Biochemist: The target is a DUF4265 domain-containing protein from Betaproteobacteria.

Target sequence: MEERTELAAHHHVGVAVDGATAGGVELVPAQPQTDGNWLLLRSPLYALQLAAGDTIRLADNEAGAFEVIARGGNVAVHFFLAESESDDLQATASAVNRLAPEIARLGGRLDGQTAGLIVYTVPVKAGFSAIENVLAAAVSEFPGAQWQYANVYDTTTGEPLRWWE

Starting minibinder: MSEVERIVKQLEKLLELIKTADEEERKAYLRRWLRSQRPRARKEAEDFMEENGLEDKPIEYVEKYIKYLKKEYLGQ

Predicted starting complex, target first:
Amino acid sequence: MEERTELAAHHHVGVAVDGATAGGVELVPAQPQTDGNWLLLRSPLYALQLAAGDTIRLADNEAGAFEVIARGGNVAVHFFLAESESDDLQATASAVNRLAPEIARLGGRLDGQTAGLIVYTVPVKAGFSAIENVLAAAVSEFPGAQWQYANVYDTTTGEPLRWWE
Amino acid sequence: MSEVERIVKQLEKLLELIKTADEEERKAYLRRWLRSQRPRARKEAEDFMEENGLEDKPIEYVEKYIKYLKKEYLGQ
């Protein structure tokens, strides 16, 4: 039991960050699966097209290119504080604490944070309208805040991903 | 491909999708597209919508925003 927990806690995979000038790679907690696949344990802070619960396969390169093998049923939401708070850890922690009940009501959870950026994972079964209503209220409460979906559109092809249908 | 070219490509595909959708689906697809944009790009897209009174006209909005982006940023 302890050995399995420690092994899972030590695994990270590098996934490509879309739009990065140097082709950046983000390390994301993941659990090895059969056939060389990886189960993502948390939604990435920066990488797009992915969420916690997704199963991916990595290309044989260091660029972090990936293929999604299976979707875990979660929407990843990036919530940004105002630019004036983009390096403010205290403001970020305060927002996390204030929004926690609303996110929990959607069945969601906090998967990551850094100064000025919060990542939530929300089951798609909560419904896009419910998610959008909660986040609209959050933005009205935090002047200058913004939010986006991370895994609803394919940033390469421009197509909606539609995995929830 | 530049960011604007990528956005135009996305909007052209969105337009094809919403032309065959019902009204509720059109609005939902457009909202999800807007919410998939980086904040600055979304702000510009929403400003164009508001300035032109297109909040309730998803197909007309997408058609006009494509033409605007092509003219203003791509020299077309």
């Amino acid at each position: 039991m302890e050995e399995r927990t420690e092994l899972a806690a030590h695994h990270h995979v590098g996934v490509a960050v879309d739009g990065a000038t140097a082709g950046g790679v983000e390390l994301v907690p993941a659990q090895p699966q059969t056939d060389g696949n990886w189960l993502l344990l948390r939604s990435p802070l920066y990488a797009l097209q992915l969420a916690a619960g997704d199963t991916i396969r990595l290309a044989d390169n260091e660029a972090g290119a990936f293929e999604v093998i299976a979707r875990g049923g979660n929407v990843a939401v990036h919530f940004f504080l105002a630019e004036s708070e983009s390096d403010d850890l205290q403001a970020t922690a305060s927002a996390v604490n204030r929004l926690a009940p609303e996110i929990a009501r959607l069945g969601g959870r906090l998967d990551g944070q850094t100064a000025g950026l919060i990542v939530y994972t929300v089951p798609v079964k909560a419904g896009f309208s419910a998610i959008e209503n909660v986040l609209a209220a959050a933005v009205s409460e935090f002047p200058g805040a913004q939010w986006q979906y991370a895994n609803v559109y394919d940033t390469t092809t421009g197509e909606p991903l539609r995995w929830w249908e | 491909m530049s960011e604007v070219e990528r956005i135009v490509k996305q909007l052209e595909k969105l337009l094809e999708l919403i032309k065959t959708a019902d009204e509720e689906e059109r609005k939902a697809y457009l909202r999800r597209w807007l919410r998939s944009q980086r904040p600055r790009a979304r702000k510009e897209a929403e400003d164009f919508m508001e300035e032109n009174g297109l909040e309730d006209k998803p197909i007309e909005y997408v058609e006009k925003y494509i033409k605007y982006l092509k003219k203003e940023y791509l020299g077309q």

Structural biologist: The structures and outcomes here are all computed predictions about the interface, not measurements.

Biochemist: How does S to I at binder position 36 affect recognition of the target?

Structural biologist: Predicted recognition suffers badly. S36, in the binder's second helix, rests against target Y153. With isoleucine, the mutant has no reliable placement on the target, so its contacts can't be read. A larger, branched side chain may simply not fit there.

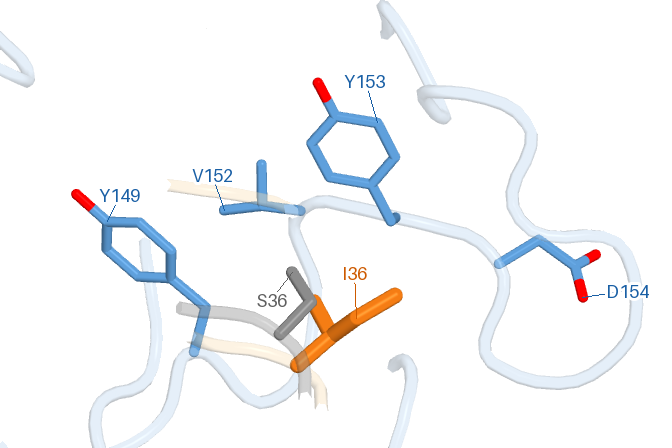
S to I at position 36 near target Y149, V152 and Y153, with the old side chain gray, the new one orange and target residues blue. The close-ups each come from a single predicted structure, whose polar contacts are dashed; the text goes by what most predictions agree on, which may be fewer bonds.

Biochemist: Would we improve on the incumbent, still the starting design, with R to V at position 32 plus R to G at position 42?

Structural biologist: No, a major predicted setback. R32, in the second helix, lies against target F128, V152 and W164. R42, in the third, hydrogen-bonds to target Q146 and the backbone of W147, which a glycine has no side chain to do. The docking becomes uncertain, and this pair alone can't show which mutation is responsible.

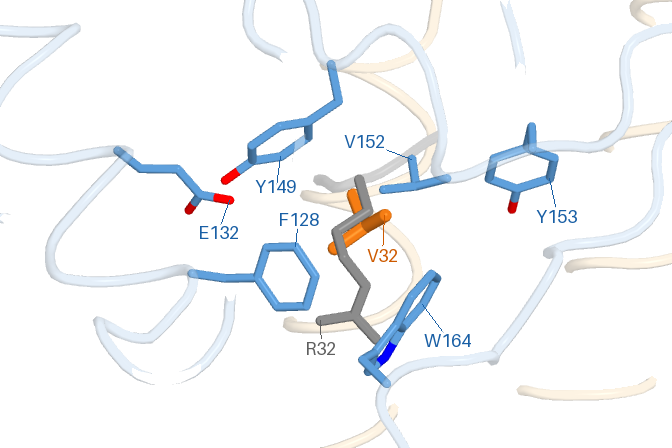
R to V at position 32, with target F128, V152 and W164.

Biochemist: How does binding shift, if at all, with only R to V at position 32?

Structural biologist: Predicted binding shifts sharply downward, again without a trustworthy docking arrangement, so this mutation is damaging by itself. Arginine's long chain can stretch across hydrophobic target residues such as F128 and V152, and valine is probably a poor substitute for that reach.

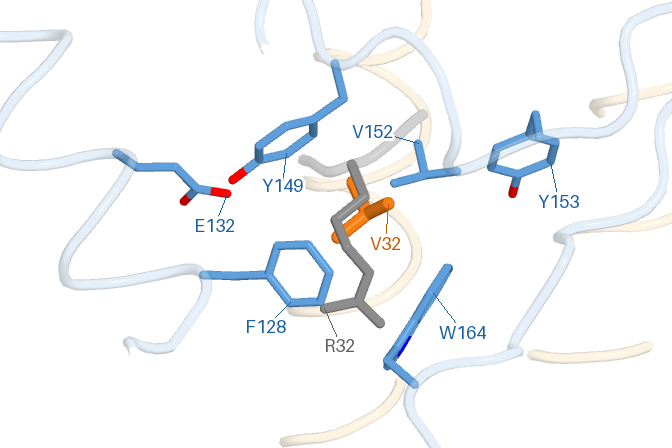
R to V at position 32, beside target F128, Y149, V152 and W164.

Biochemist: True or false: R to H at position 35 changes binding very little.

Structural biologist: False; predicted binding improves, and this mutant becomes the incumbent. Like the arginine, H35 in the second helix sits against target W147 and Y149 and makes a backbone-to-backbone hydrogen bond with Y149. Binder Q10 gains contact with target Y153. Yet the hydrogen bond to W147's backbone goes, as do binder R42's hydrogen bonds and binder P39's contact with target F80. A compact ring may suit these aromatic neighbours, but the contacts don't clearly explain the gain.

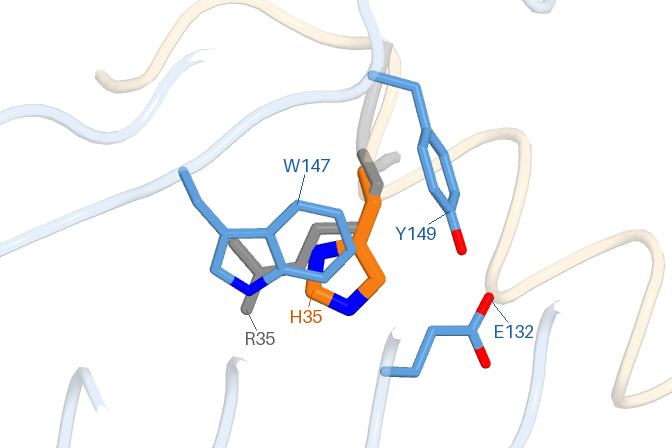
R to H at position 35, with target E132, W147 and Y149.

Biochemist: What happens to recognition with R to K at position 32 and Q to N at position 37?

Structural biologist: It suffers in the prediction. In the incumbent, R32 touches target F128 and V152; lysine keeps those and adds W164. Loop position 37 only grazes target Q148 with either side chain. Nothing there accounts for the decline, and the mutations aren't separated, though keeping a positive charge at 32 is no guarantee.

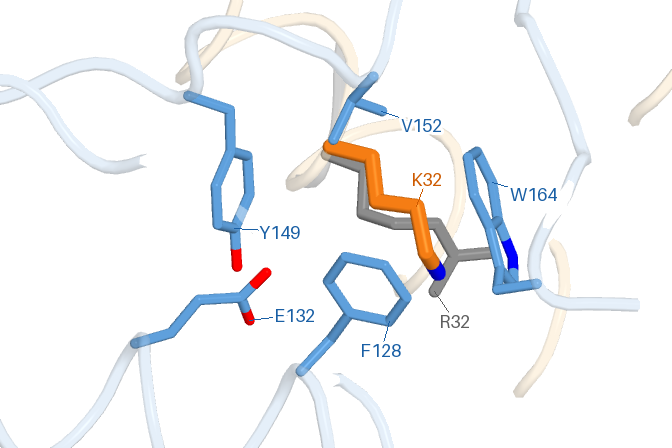
R to K at position 32, near target F128, V152 and W164.

Biochemist: Would swapping in L to E at position 17 and R to Y at position 31 give us a better binder?

Structural biologist: No, the prediction is a lateral change, so the incumbent stays. L17, in the first helix, just brushes target P160 and R162, whereas glutamate forms a salt bridge with R162. In the second helix, tyrosine keeps R31's contact with target E132 but loses its salt bridge. Binder H35 also trades side-chain contact with target Y149 for hydrogen bonding to W147. The gains and losses may cancel.

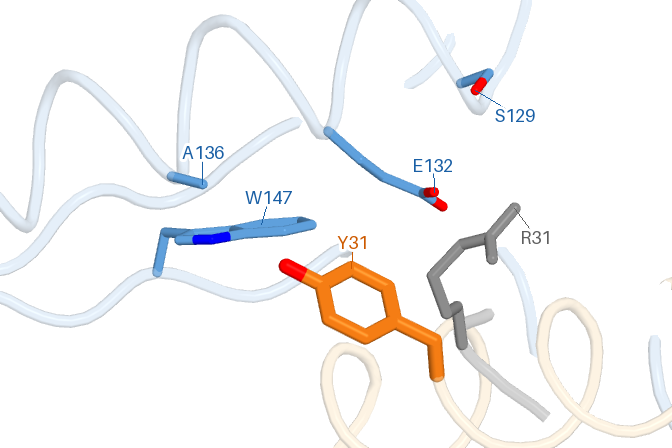
R to Y at position 31, with target S129, E132 and W147.

Biochemist: With H35 in place, which way does R to V at position 32 shift binding?

Structural biologist: Steeply downward, as modelled. This time the contacts are readable: valine retains target F128 and V152 and adds Y149. They don't explain the loss, but they suggest that merely touching this hydrophobic patch is insufficient.

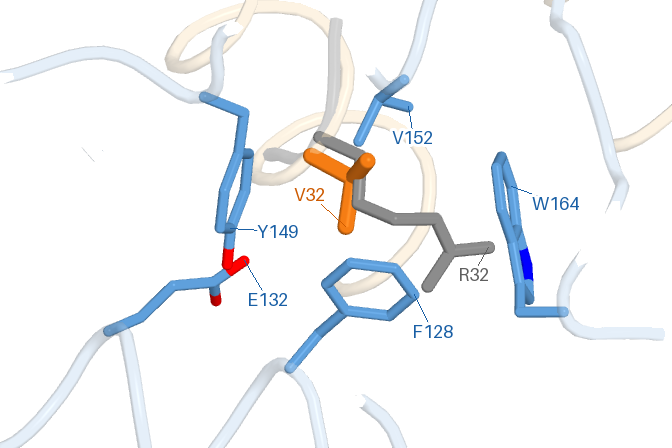
R to V at position 32, among target F128, Y149 and V152.

Biochemist: True or false: K to E at position 9 with H to I at position 35 makes little difference to binding.

Structural biologist: False; predicted binding deteriorates greatly. K9, in the first helix, lies against target T157 and hydrogen-bonds to its backbone, while glutamate finds no stable partner. Isoleucine keeps H35's contacts and adds target E132 and Q148. Losing the lysine's hydrogen bond could hurt, as could replacing a flat ring with a branched chain; I can't apportion the blame.

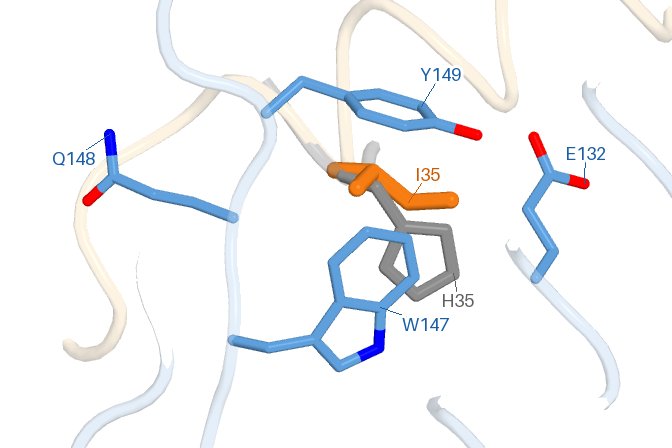
H to I at position 35, with target E132, W147, Q148 and Y149.

Biochemist: Can you help me understand how K to R at position 13 affects recognition?

Structural biologist: Predicted recognition looks essentially the same. Both side chains reach from the first helix to form a salt bridge with target E159. Arginine also touches target P160, but brings its charge near target R162. Preserving the bridge probably matters more than which base supplies it. We keep K13.

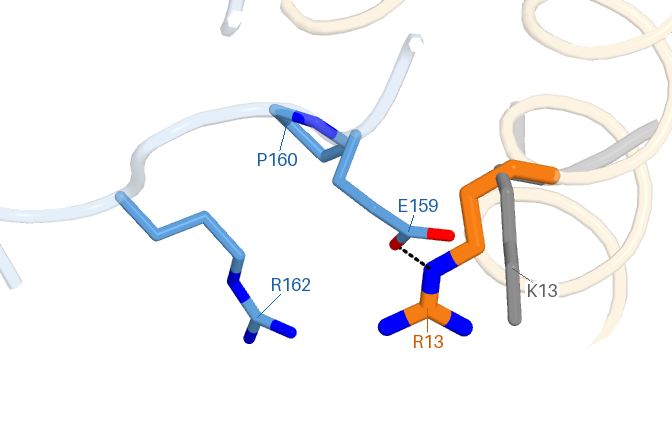
K to R at position 13, near target E159, P160 and R162.

Biochemist: Would Q to L at position 10 be a step up from the incumbent?

Structural biologist: No, it's predicted to be a sideways move, and Q10 stays. From the first helix, glutamine contacts target Y153 and G158; leucine only skims the loop from T155 to G158. Binder K13 picks up target G158 and binder Y29 a backbone hydrogen bond to target Y153, which may compensate.

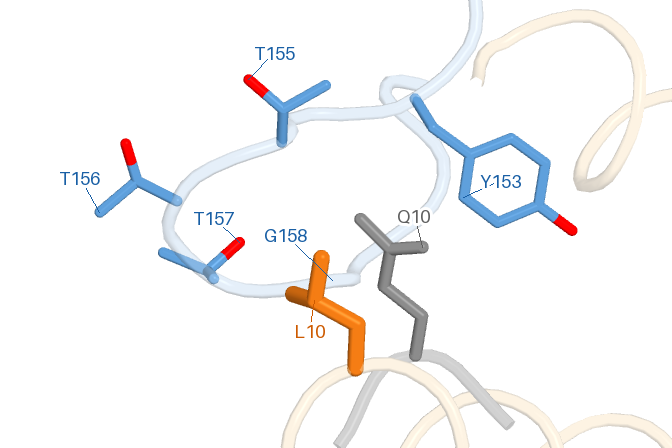
Q to L at position 10, with target Y153 and T155 to G158.

Biochemist: Does binding shift with S to N at position 36?

Structural biologist: It shifts far downward in the prediction. Serine touches only target Y153, while asparagine extends to Y149 and V152 and hydrogen-bonds to the backbones of V152 and Y153. Binder Q10, meanwhile, loses target Y153. The added bonds look attractive, but with isoleucine also faring badly, I infer that this spot needs a small side chain.

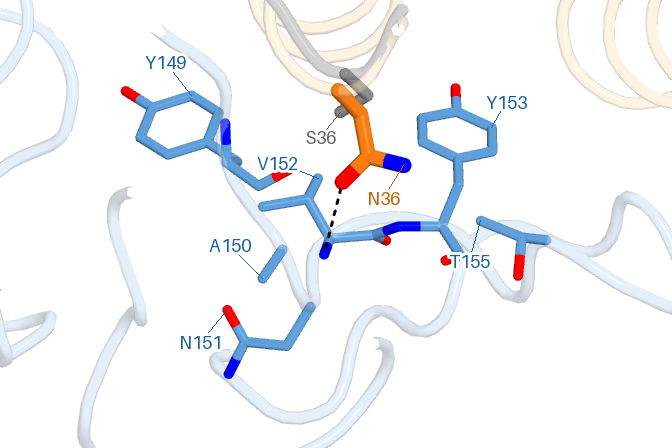
S to N at position 36, beside target Y149, V152 and Y153.

Biochemist: True or false: R to Y at position 32 leaves binding nearly unchanged.

Structural biologist: False; computed binding deteriorates severely. Tyrosine keeps target F128 and V152 and adds W164, while binder Q10 loses target Y153. Contacts alone don't explain so large a fall. Since no replacement here has matched arginine, its combination of length and a flat, charged tip may be what suits this site.

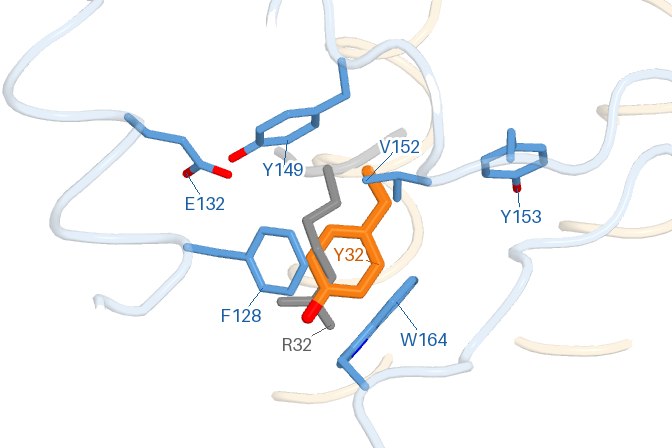
R to Y at position 32, with target F128, V152 and W164.

Biochemist: How is recognition affected by R to E at position 31 together with R to I at position 38?

Structural biologist: Predicted recognition suffers heavily. R31's salt bridge with target E132 gives way to neighbouring negative charges, and binder R32 loses target V152. Loop position 38 has only a glancing contact with target Q148 either way. Repulsion is a plausible cause, since the mutant with uncharged Y31 holds level, but neither mutation is tested alone.

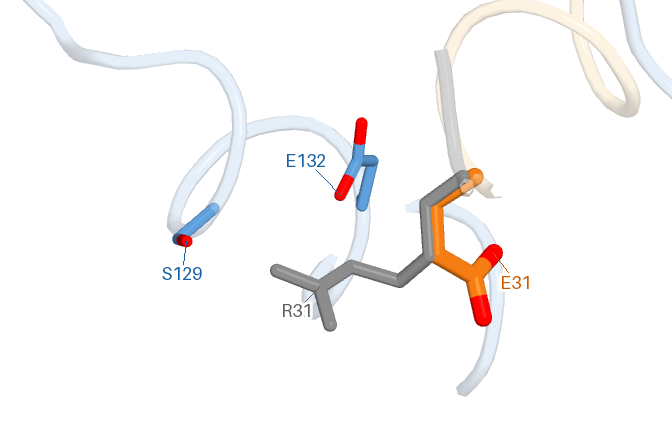
R to E at position 31, near target S129 and E132.

Biochemist: Would replacing the incumbent with the mutant carrying Y to E at position 29 improve our hit?

Structural biologist: Yes, a predicted improvement, and it becomes the incumbent. Y29, in the second helix, is only marginally in contact with target R162 and E165. Glutamate forms a salt bridge with R162. That probably outweighs its closeness to the like-charged E165, and binder R32's new proximity to target R162.

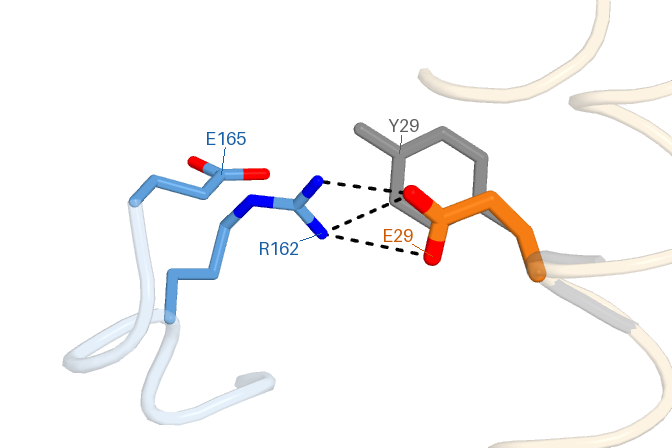
Y to E at position 29, with target R162 and E165.

Biochemist: How does binding shift with L to I at position 17 plus W to Q at position 33?

Structural biologist: Predicted binding shifts upward, and both mutations are kept. Where leucine scarcely reaches target R162, isoleucine settles against P160 and R162, perhaps because its branching fits that loop better. In the second helix, the smaller, polar glutamine keeps tryptophan's contact with target Y153, and binder Q10 contacts Y153 too. Neither mutation can take sole credit.

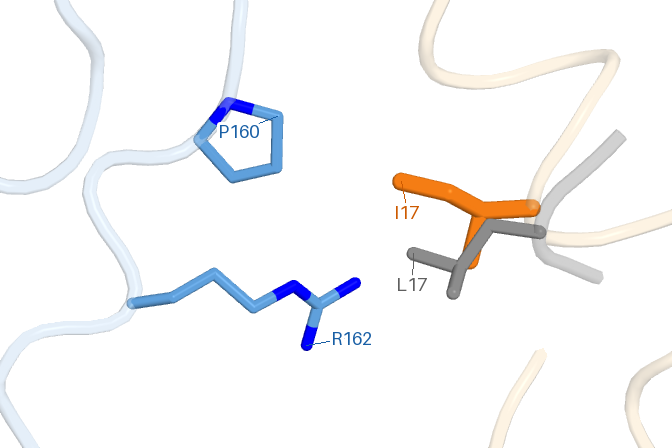
L to I at position 17, against target P160 and R162.

Biochemist: Which design comes out best overall?

Structural biologist: That one, carrying I17, E29, Q33 and H35. Its interface is modelled with confidence, and it is predicted to bind far better than the starting design.

Final sequence: MSEVERIVKQLEKLLEIIKTADEEERKAELRRQLHSQRPRARKEAEDFMEENGLEDKPIEYVEKYIKYLKKEYLGQ

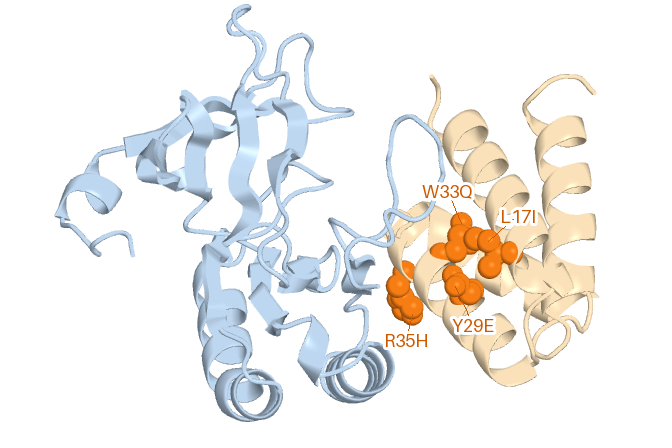
The final complex, with the target pale blue, the binder pale orange and side chains that differ from the start as orange spheres.

Biochemist: So what does this target want from a binder?

Structural biologist: The predictions favor a second helix with arginine at 32 across target F128 and V152, histidine at 35 against target W147 and Y149, and a small serine at 36 beside target Y153. Glutamine serves at 33, so a large aromatic seems unnecessary there.

Around that core, they favor complementary charges: lysine or arginine at binder position 13 for target E159, glutamate at 29 for target R162, and arginine at 31 for target E132, though that bridge may be dispensable. Binder I17 covers target P160 and R162, binder P39 and R42 meet the target strand at Q146, and position 10 tolerates leucine.

They argue against enlarging residue 36 or replacing R32 and, less certainly because those mutations come in pairs, against glutamate at 9 or 31 and isoleucine at 35. Extra contacts alone are a poor guide, since several mutants gain them and still lose predicted binding.